# Fitting a minibinder to a bacterial MmcQ/YjbR protein

Exposed aromatic rings offer a binder a chance to bury hydrophobic surface, but covering them can also strip water from the charges and backbone groups next door. That is the problem posed by this site on a putative bacterial DNA-binding protein of the MmcQ/YjbR family, where tryptophan, phenylalanine and tyrosine sit among lysines and arginines.

The target sequence: MSALDTLLAHALTYPEAWEDHPWGETVVKVRQKIFVFLGREAGEGCHVTVKLPRSGPFALDMPNVAATGYGLGRAGWVTAKFAAGEDVPLDLLRGWVKESYQAVAPKKLATLLGA

The starting design, a 94-residue minibinder: GELVDLDKIFIEVTSEDGDAFLDFAFIRQDDDGSVDVYVDVDVTADTEFTVTVYYGGKVLAEVTVSVEYEEEYPTFSVEISIEDLNPASIEANQ

In silico complex, binder last:
């Protein structure tokens, strides 16, 4: 199971999360809002885009993480890129998906996750 | 045509009363050289908002949309197609 497949499956466990493919891209939404963008890089690499209002500053210190382009970085979005064969820190990324869901989802749904 | 540098693209959402906000966006360059922009905008009231797409600080496209606020569905999607991009011409026009 690929890293992207693993993160997609994880994102879909959150309340009212659903998968969509605008223009063939893979996103996970809660209600109308995207909280995870999952993409393939050339070859077998991948990238993950999430909203990190709390972890963003620490995430951006990592060499493969940058503020998301097009102005989205101002809203707290970051993109992490992984080359083909690179170790993907799935436990870390699952935590980031959770933070992103909590930032994007209606407060009522976010409180179902506890803490 | 030449490929544009997508890293030079910046998206802004504006409204007179501050009732519209950029939610998410992504961009794809198609094989024919056109650039497609998908933008989700959240609104908090009946409003008119403008999505402006910049390249290197210069306006490439601008779309103004009038919407009616719906509490359950406050997010509106805007798609903008920008055709016939020539990065050399855009940069020279500074």
């Amino acid at each position: 199971m690929s890293a992207l497949d693993t993160l997609l499956a994880h994102a879909l466990t959150y309340p009212e999360a659903w998968e969509d493919h605008p223009w063939g891209e893979t996103v996970v939404k809660v209600r109308q809002k995207i909280f995870v963008f999952l993409g393939r890089e050339a070859g077998e690499g991948c990238h993950v885009t999430v909203k990190l209002p709390r972890s963003g500053p620490f995430a951006l210190d990592m060499p493969n993480v940058a503020a998301t382009g097009y102005g989205l970085g101002r809203a707290g979005w970051v993109t992490a890129k992984f080359a083909a064969g690179e170790d993907v820190p799935l436990d870390l990324l699952r935590g980031w998906v959770k933070e992103s869901y909590q930032a994007v989802a209606p407060k009522k749904l976010a409180t179902l996750l506890g803490a | 045509g030449e490929l544009v540098d997508l890293d030079k693209i910046f998206i802004e959402v504006t409204s007179e009363d501050g009732d519209a906000f950029l939610d998410f966006a992504f961009i794809r360059q198609d094989d024919d050289g056109s650039v497609d922009v998908y933008v989700d905008v959240d609104v908090t009231a009946d409003t008119e908002f403008t999505v402006t797409v910049y390249y290197g600080g210069k306006v490439l496209a601008e779309v103004t949309v009038s919407v009616e606020y719906e509490e359950e569905y406050p997010t509106f999607s805007v798609e903008i197609s920008i055709e016939d991009l020539n990065p050399a011409s855009i940069e020279a026009n500074q």

Every structure and every effect on binding described here is predicted by computation, not measured.

The binder meets the target mostly through its strands. The first runs alongside a target loop, where binder Ile11 forms a backbone-to-backbone hydrogen bond with Tyr70. The second lays Phe24 against the target's hydrophobic side chains, while the third and sixth reach toward the target's Trp23, Gln32 and Lys33. Each candidate is made from the best design so far, called the baseline, and compared with it.

## Asp23Gln

Asp23Gln, in the binder's second strand, is strongly favored by the calculation. Aspartate only rests against target Lys33. Glutamine keeps that contact and hydrogen-bonds to the backbone of target Ile34, while its own backbone bonds to target Trp77. The likely advantage is a longer, neutral side chain that can donate a hydrogen bond, as a carboxylate cannot. This candidate becomes the baseline.

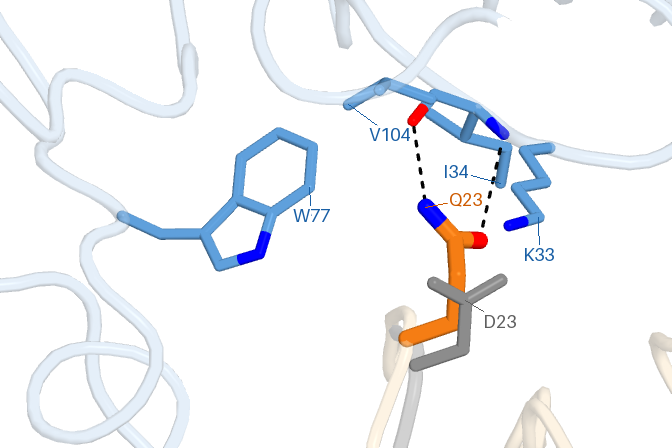
Asp23Gln beside target Lys33, Ile34, Trp77 and Val104, with the old side chain gray, the new one orange and target residues blue. Each close-up shows one of several predicted models, with close polar atoms joined by dashes; some don't hold up in repeat predictions, and the text doesn't count them.

## Leu6Met

Leu6Met leaves the ranking essentially unchanged. Either side chain only grazes target Tyr70 from this binder loop, so there is probably little at stake. Binder Ile9 loses contact with Tyr70, and binder Phe24 with target Thr49, at no evident cost. Leucine stays.

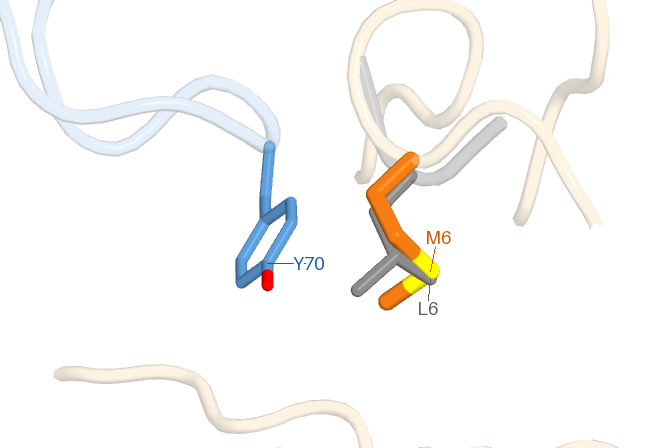
Leu6Met and target Tyr70.

## Leu22Glu

With Leu22Glu, the design ranks far worse. The leucine, in the second strand, lies against target Leu72, whereas the glutamate version yields no reliable model of the complex. A charge is presumably costly here, since a hydrocarbon neighbor cannot replace the water it would shed. The mutation is dropped.

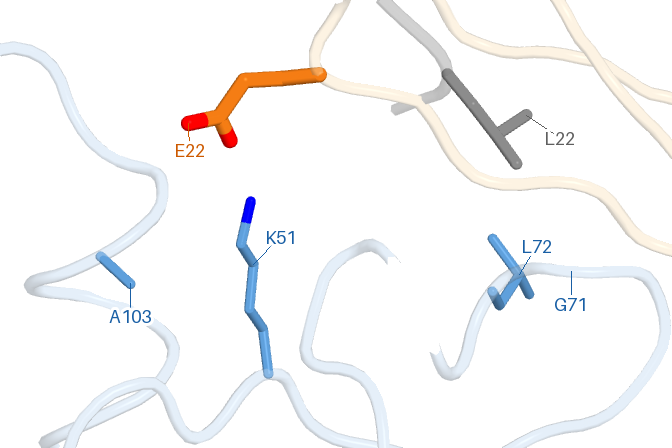
Leu22Glu overlaid on the baseline's pose, near target Lys51, Gly71, Leu72 and Ala103.

## Arg28Met

The calculation is indifferent to Arg28Met. In the baseline, this second-strand arginine only brushes target Trp23. Methionine settles against the ring, while binder Phe24 slips away from target Thr49. The closer hydrophobic contact brings no net gain, and arginine is kept.

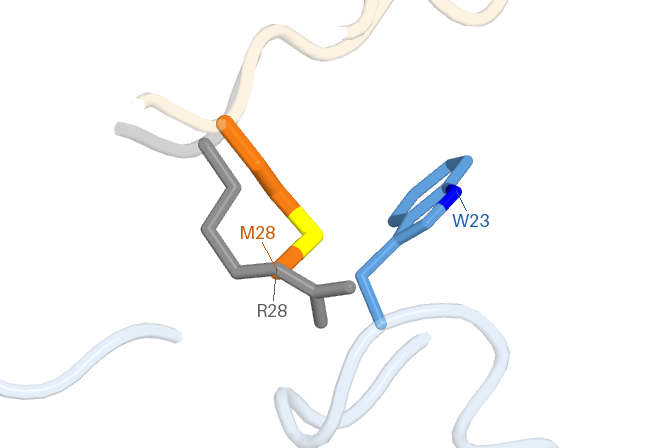
Arg28Met next to target Trp23.

## Tyr38Phe

Tyr38Phe ranks level with the baseline. Both rings lean on target Trp23 from the third strand, suggesting that the hydroxyl contributes little. The contacts from binder Ile9 to target Tyr70 and from binder Phe24 to target Thr49 lapse again. The baseline stands.

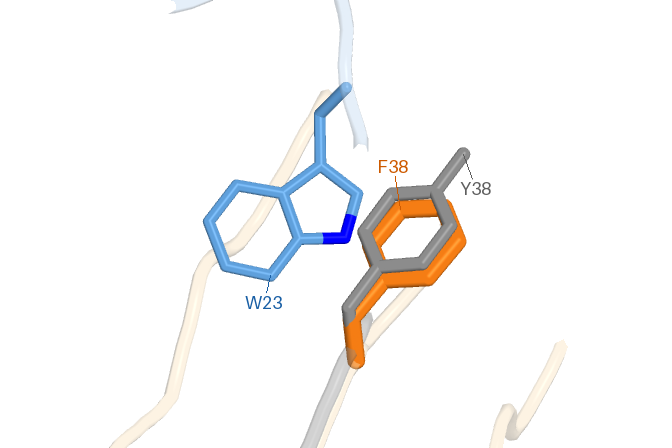
Tyr38Phe with target Trp23.

## Phe24Leu

Phe24Leu is heavily disfavored by the calculation. The phenylalanine sits among target Ile34, Phe37, Thr49, Leu72 and Trp77, and with leucine no bound arrangement can be predicted with confidence. Being hydrophobic is apparently not enough: a shorter, branched side chain probably cannot cover what the flat ring does. Phenylalanine remains.

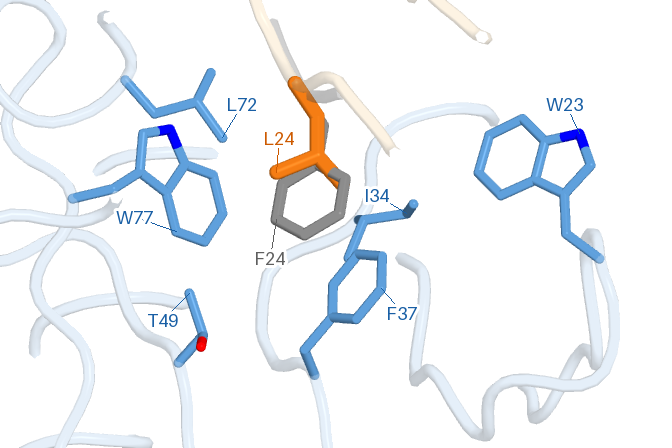
Phe24Leu among target Trp23, Ile34, Phe37, Thr49, Leu72 and Trp77.

## Ile9Val/Asp42Glu

Together, Ile9Val/Asp42Glu rank much worse. In the first strand, valine hardly reaches target Tyr70, which isoleucine lay against. In the third, glutamate keeps the salt bridge to target Lys33 but not aspartate's close packing.

Binder Tyr73 also leaves target Gln32, binder Thr75 loses its backbone hydrogen bond to that residue, and binder Phe24 parts from target Thr49. Small changes in length may loosen several parts of the interface, but the blame cannot be assigned to one mutation. Neither is kept.

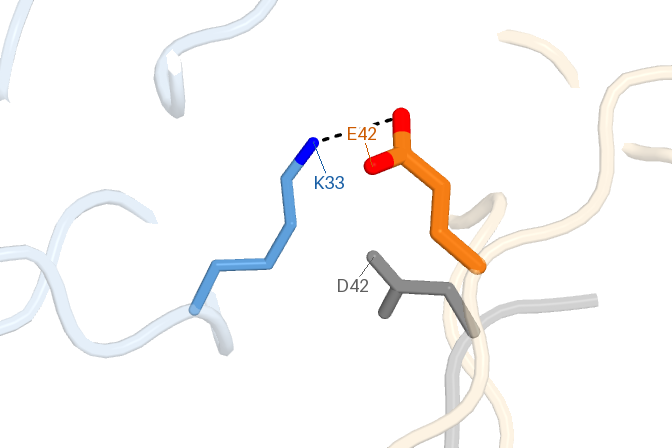
Asp42Glu beside target Lys33.

## Ile27Tyr

Ile27Tyr is disfavored by the calculation. Old and new side chains both contact target Tyr70 from the second strand, but binder Phe10 now joins them there and binder Ile9 drops away. The bulky ring may disturb the packing around Tyr70, though the contacts alone do not settle the cause. Isoleucine is retained.

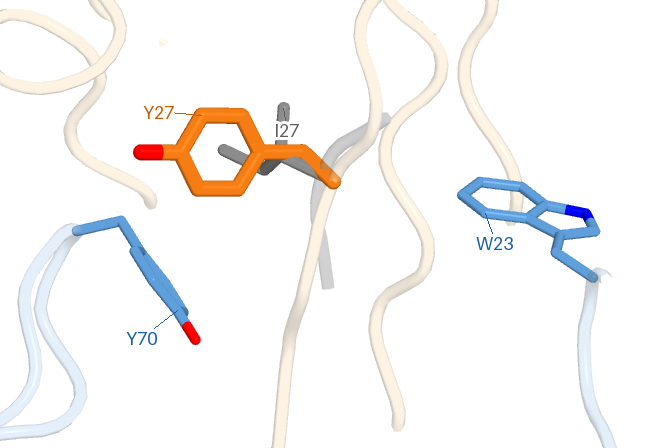
Ile27Tyr with target Trp23 and Tyr70.

## Gln23Leu/Tyr38Phe

The pair Gln23Leu/Tyr38Phe ranks far worse than the baseline. Leucine preserves the contact with target Lys33 and the backbone bond to target Trp77, but cannot hydrogen-bond to the backbone of Ile34. Binder Phe38 has no stable hold on the target, and packing is lost between binder Phe24 and target Thr49 and between binder Asp42 and Lys33.

Because Tyr38Phe alone was neutral, suspicion falls on Gln23Leu. Leucine and aspartate both lack glutamine's amide, which suggests that its hydrogen bond matters. Both mutations are discarded.

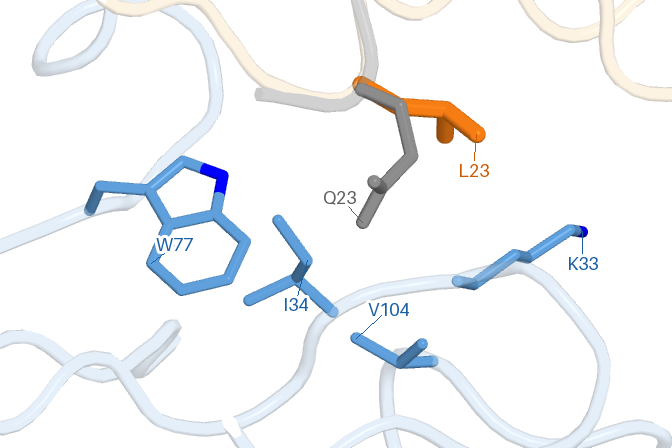
Gln23Leu near target Lys33, Ile34, Trp77 and Val104.

## Phe26Met/Ile27Val

Phe26Met/Ile27Val, a pair of neighbors in the second strand, ranks better. In the baseline, Phe26 touches target Trp23 and Phe37, and methionine extends this to Pro22 and Glu25, perhaps because a flexible chain follows the loop more closely. Valine maintains isoleucine's contact with target Tyr70, while binder Phe24 gives up target Thr49. The credit cannot be divided, and both mutations enter the baseline.

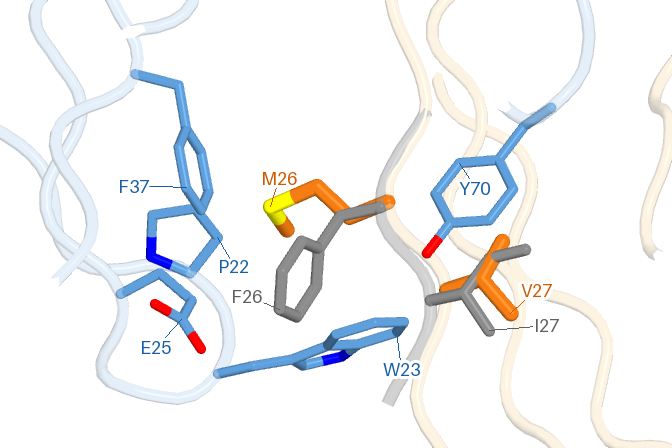
Phe26Met/Ile27Val with target Pro22, Trp23, Glu25, Phe37 and Tyr70.

## Phe24Met

The calculation disfavors Phe24Met. Methionine reaches the same target residues as the ring: Ile34, Phe37, Leu72 and Trp77. Elsewhere, binder Asp42 stops packing against target Lys33, and binder Thr75 against target Gln32. Methionine's reach may explain why it holds a pose where leucine did not, but it probably fills the space less well than phenylalanine, which stays.

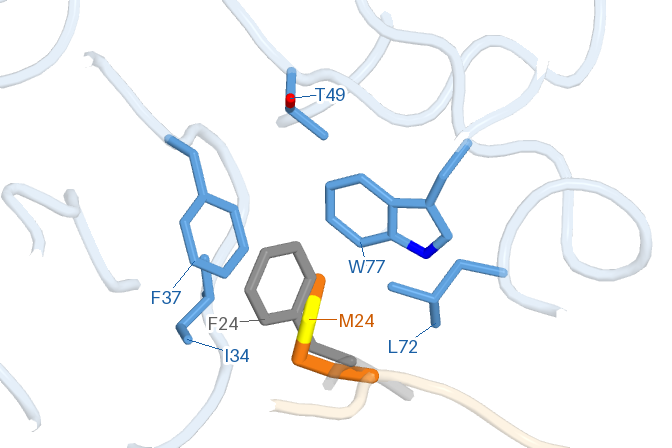
Phe24Met amid target Ile34, Phe37, Thr49, Leu72 and Trp77.

## Phe10Tyr

Phe10Tyr makes no real difference to the ranking. The first-strand ring still covers target Gly71 and Arg74, and tyrosine adds a hydrogen bond to the arginine. That bond may simply replace one to water, leaving little net benefit. The mutation is not adopted.

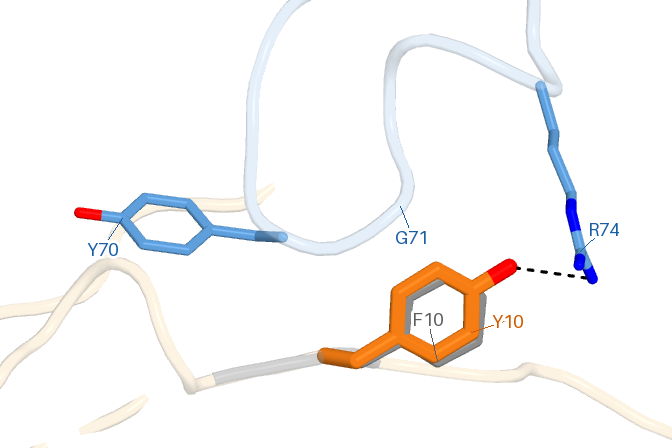
Phe10Tyr alongside target Tyr70, Gly71 and Arg74.

## Phe24Asp

Phe24Asp ranks much worse. The ring's contacts with target Ile34, Phe37, Leu72 and Trp77 give way to a complex that cannot be modelled confidently. Aspartate likely fails twice over, leaving space unfilled and bringing a charge into nonpolar surroundings. The baseline is unchanged.

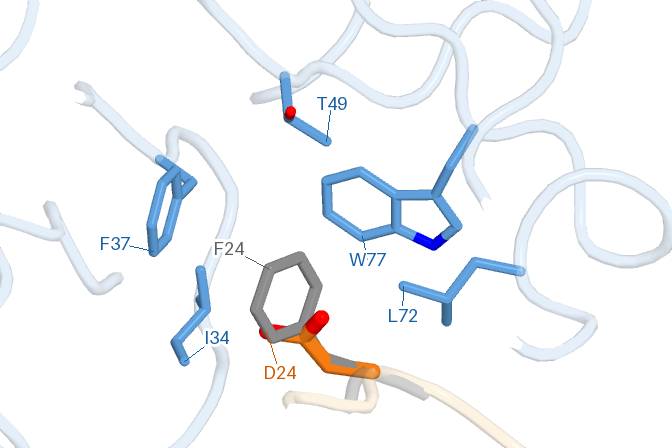
Phe24Asp superimposed on the baseline's pose, with target Ile34, Phe37, Thr49, Leu72 and Trp77.

## Asp40Ile

Asp40Ile is neither favored nor disfavored. The third-strand aspartate skims target Gln32 and Ile34, whereas isoleucine sits against Ile34. Binder Phe24 regains target Thr49 and binder Tyr38 reaches target Pro22, but Gln32 loses both its contact with binder Tyr73 and its hydrogen bond to the backbone of binder Thr75. Gains and losses may cancel, and aspartate stays.

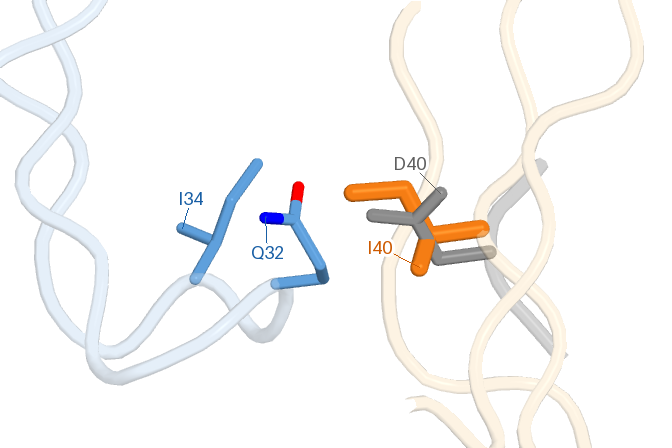
Asp40Ile near target Gln32 and Ile34.

## Leu6Lys

With Leu6Lys, the ranking holds about steady. Lysine lies along target Tyr70, which leucine only grazed. Since leucine, methionine and lysine all fare alike, this loop position seems to contribute little. Leucine is left in place.

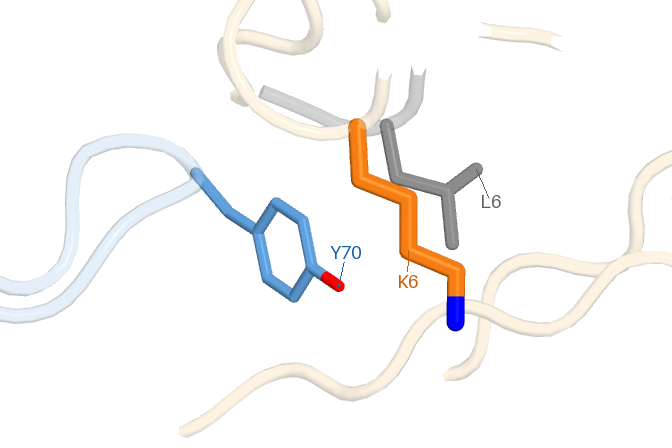
Leu6Lys beside target Tyr70.

## Pro74Asp

The calculation favors Pro74Asp. Proline, in a binder loop, makes only glancing contact with target Gln32 and Lys33. Aspartate forms a salt bridge with Lys33, and neighboring binder Thr75 gains a hydrogen bond to the same lysine.

In exchange, binder Asp42 packs less closely on Lys33, while Gln32 loses binder Tyr73 and the backbone bond from Thr75. Better partners for the lysine's charge appear to outweigh these losses, and the mutation is carried forward.

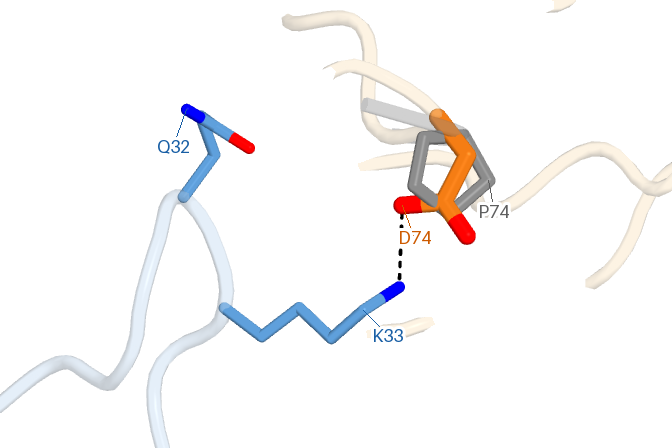
Pro74Asp with target Gln32 and Lys33.

## Asp23Gln/Phe26Met/Ile27Val/Pro74Asp

The best design overall carries these four mutations. It ranks far better than the starting design, and its interface is predicted with confidence.

Its sequence: GELVDLDKIFIEVTSEDGDAFLQFAMVRQDDDGSVDVYVDVDVTADTEFTVTVYYGGKVLAEVTVSVEYEEEYDTFSVEISIEDLNPASIEANQ

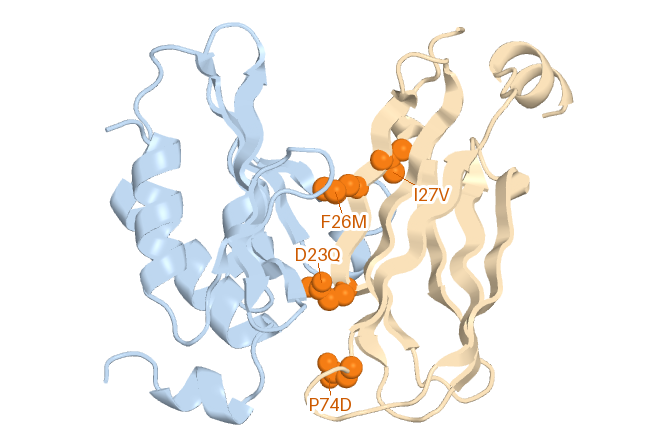
The whole final complex, with the target pale blue, the binder pale orange and side chains that differ from the start as orange spheres.

## What this target wants

The predictions favor a hydrophobic center supplied by the binder's second strand. Phenylalanine suits position 24, against target Ile34, Phe37, Thr49, Leu72 and Trp77, and leucine suits position 22, against Leu72. Between them, position 23 does best with glutamine, whose amide reaches the backbone of target Ile34. Met26 and Val27, favored as a pair, cover the target's Trp23 loop and Tyr70, while the first strand adds Ile9, an aromatic ring at 10 and the backbone bond from Ile11.

On the polar side, the models favor surrounding target Lys33 with salt bridges from binder Asp42 and Asp74 and a hydrogen bond from Thr75. The substitutions tried at binder positions 6, 10, 28, 38 and 40 make little difference on their own, even when they add a contact.

The calculations advise against acidic side chains at binder positions 22 through 24, leucine at 23, leucine or methionine in place of the ring at 24, tyrosine at 27, and the combination of Val9 with Glu42.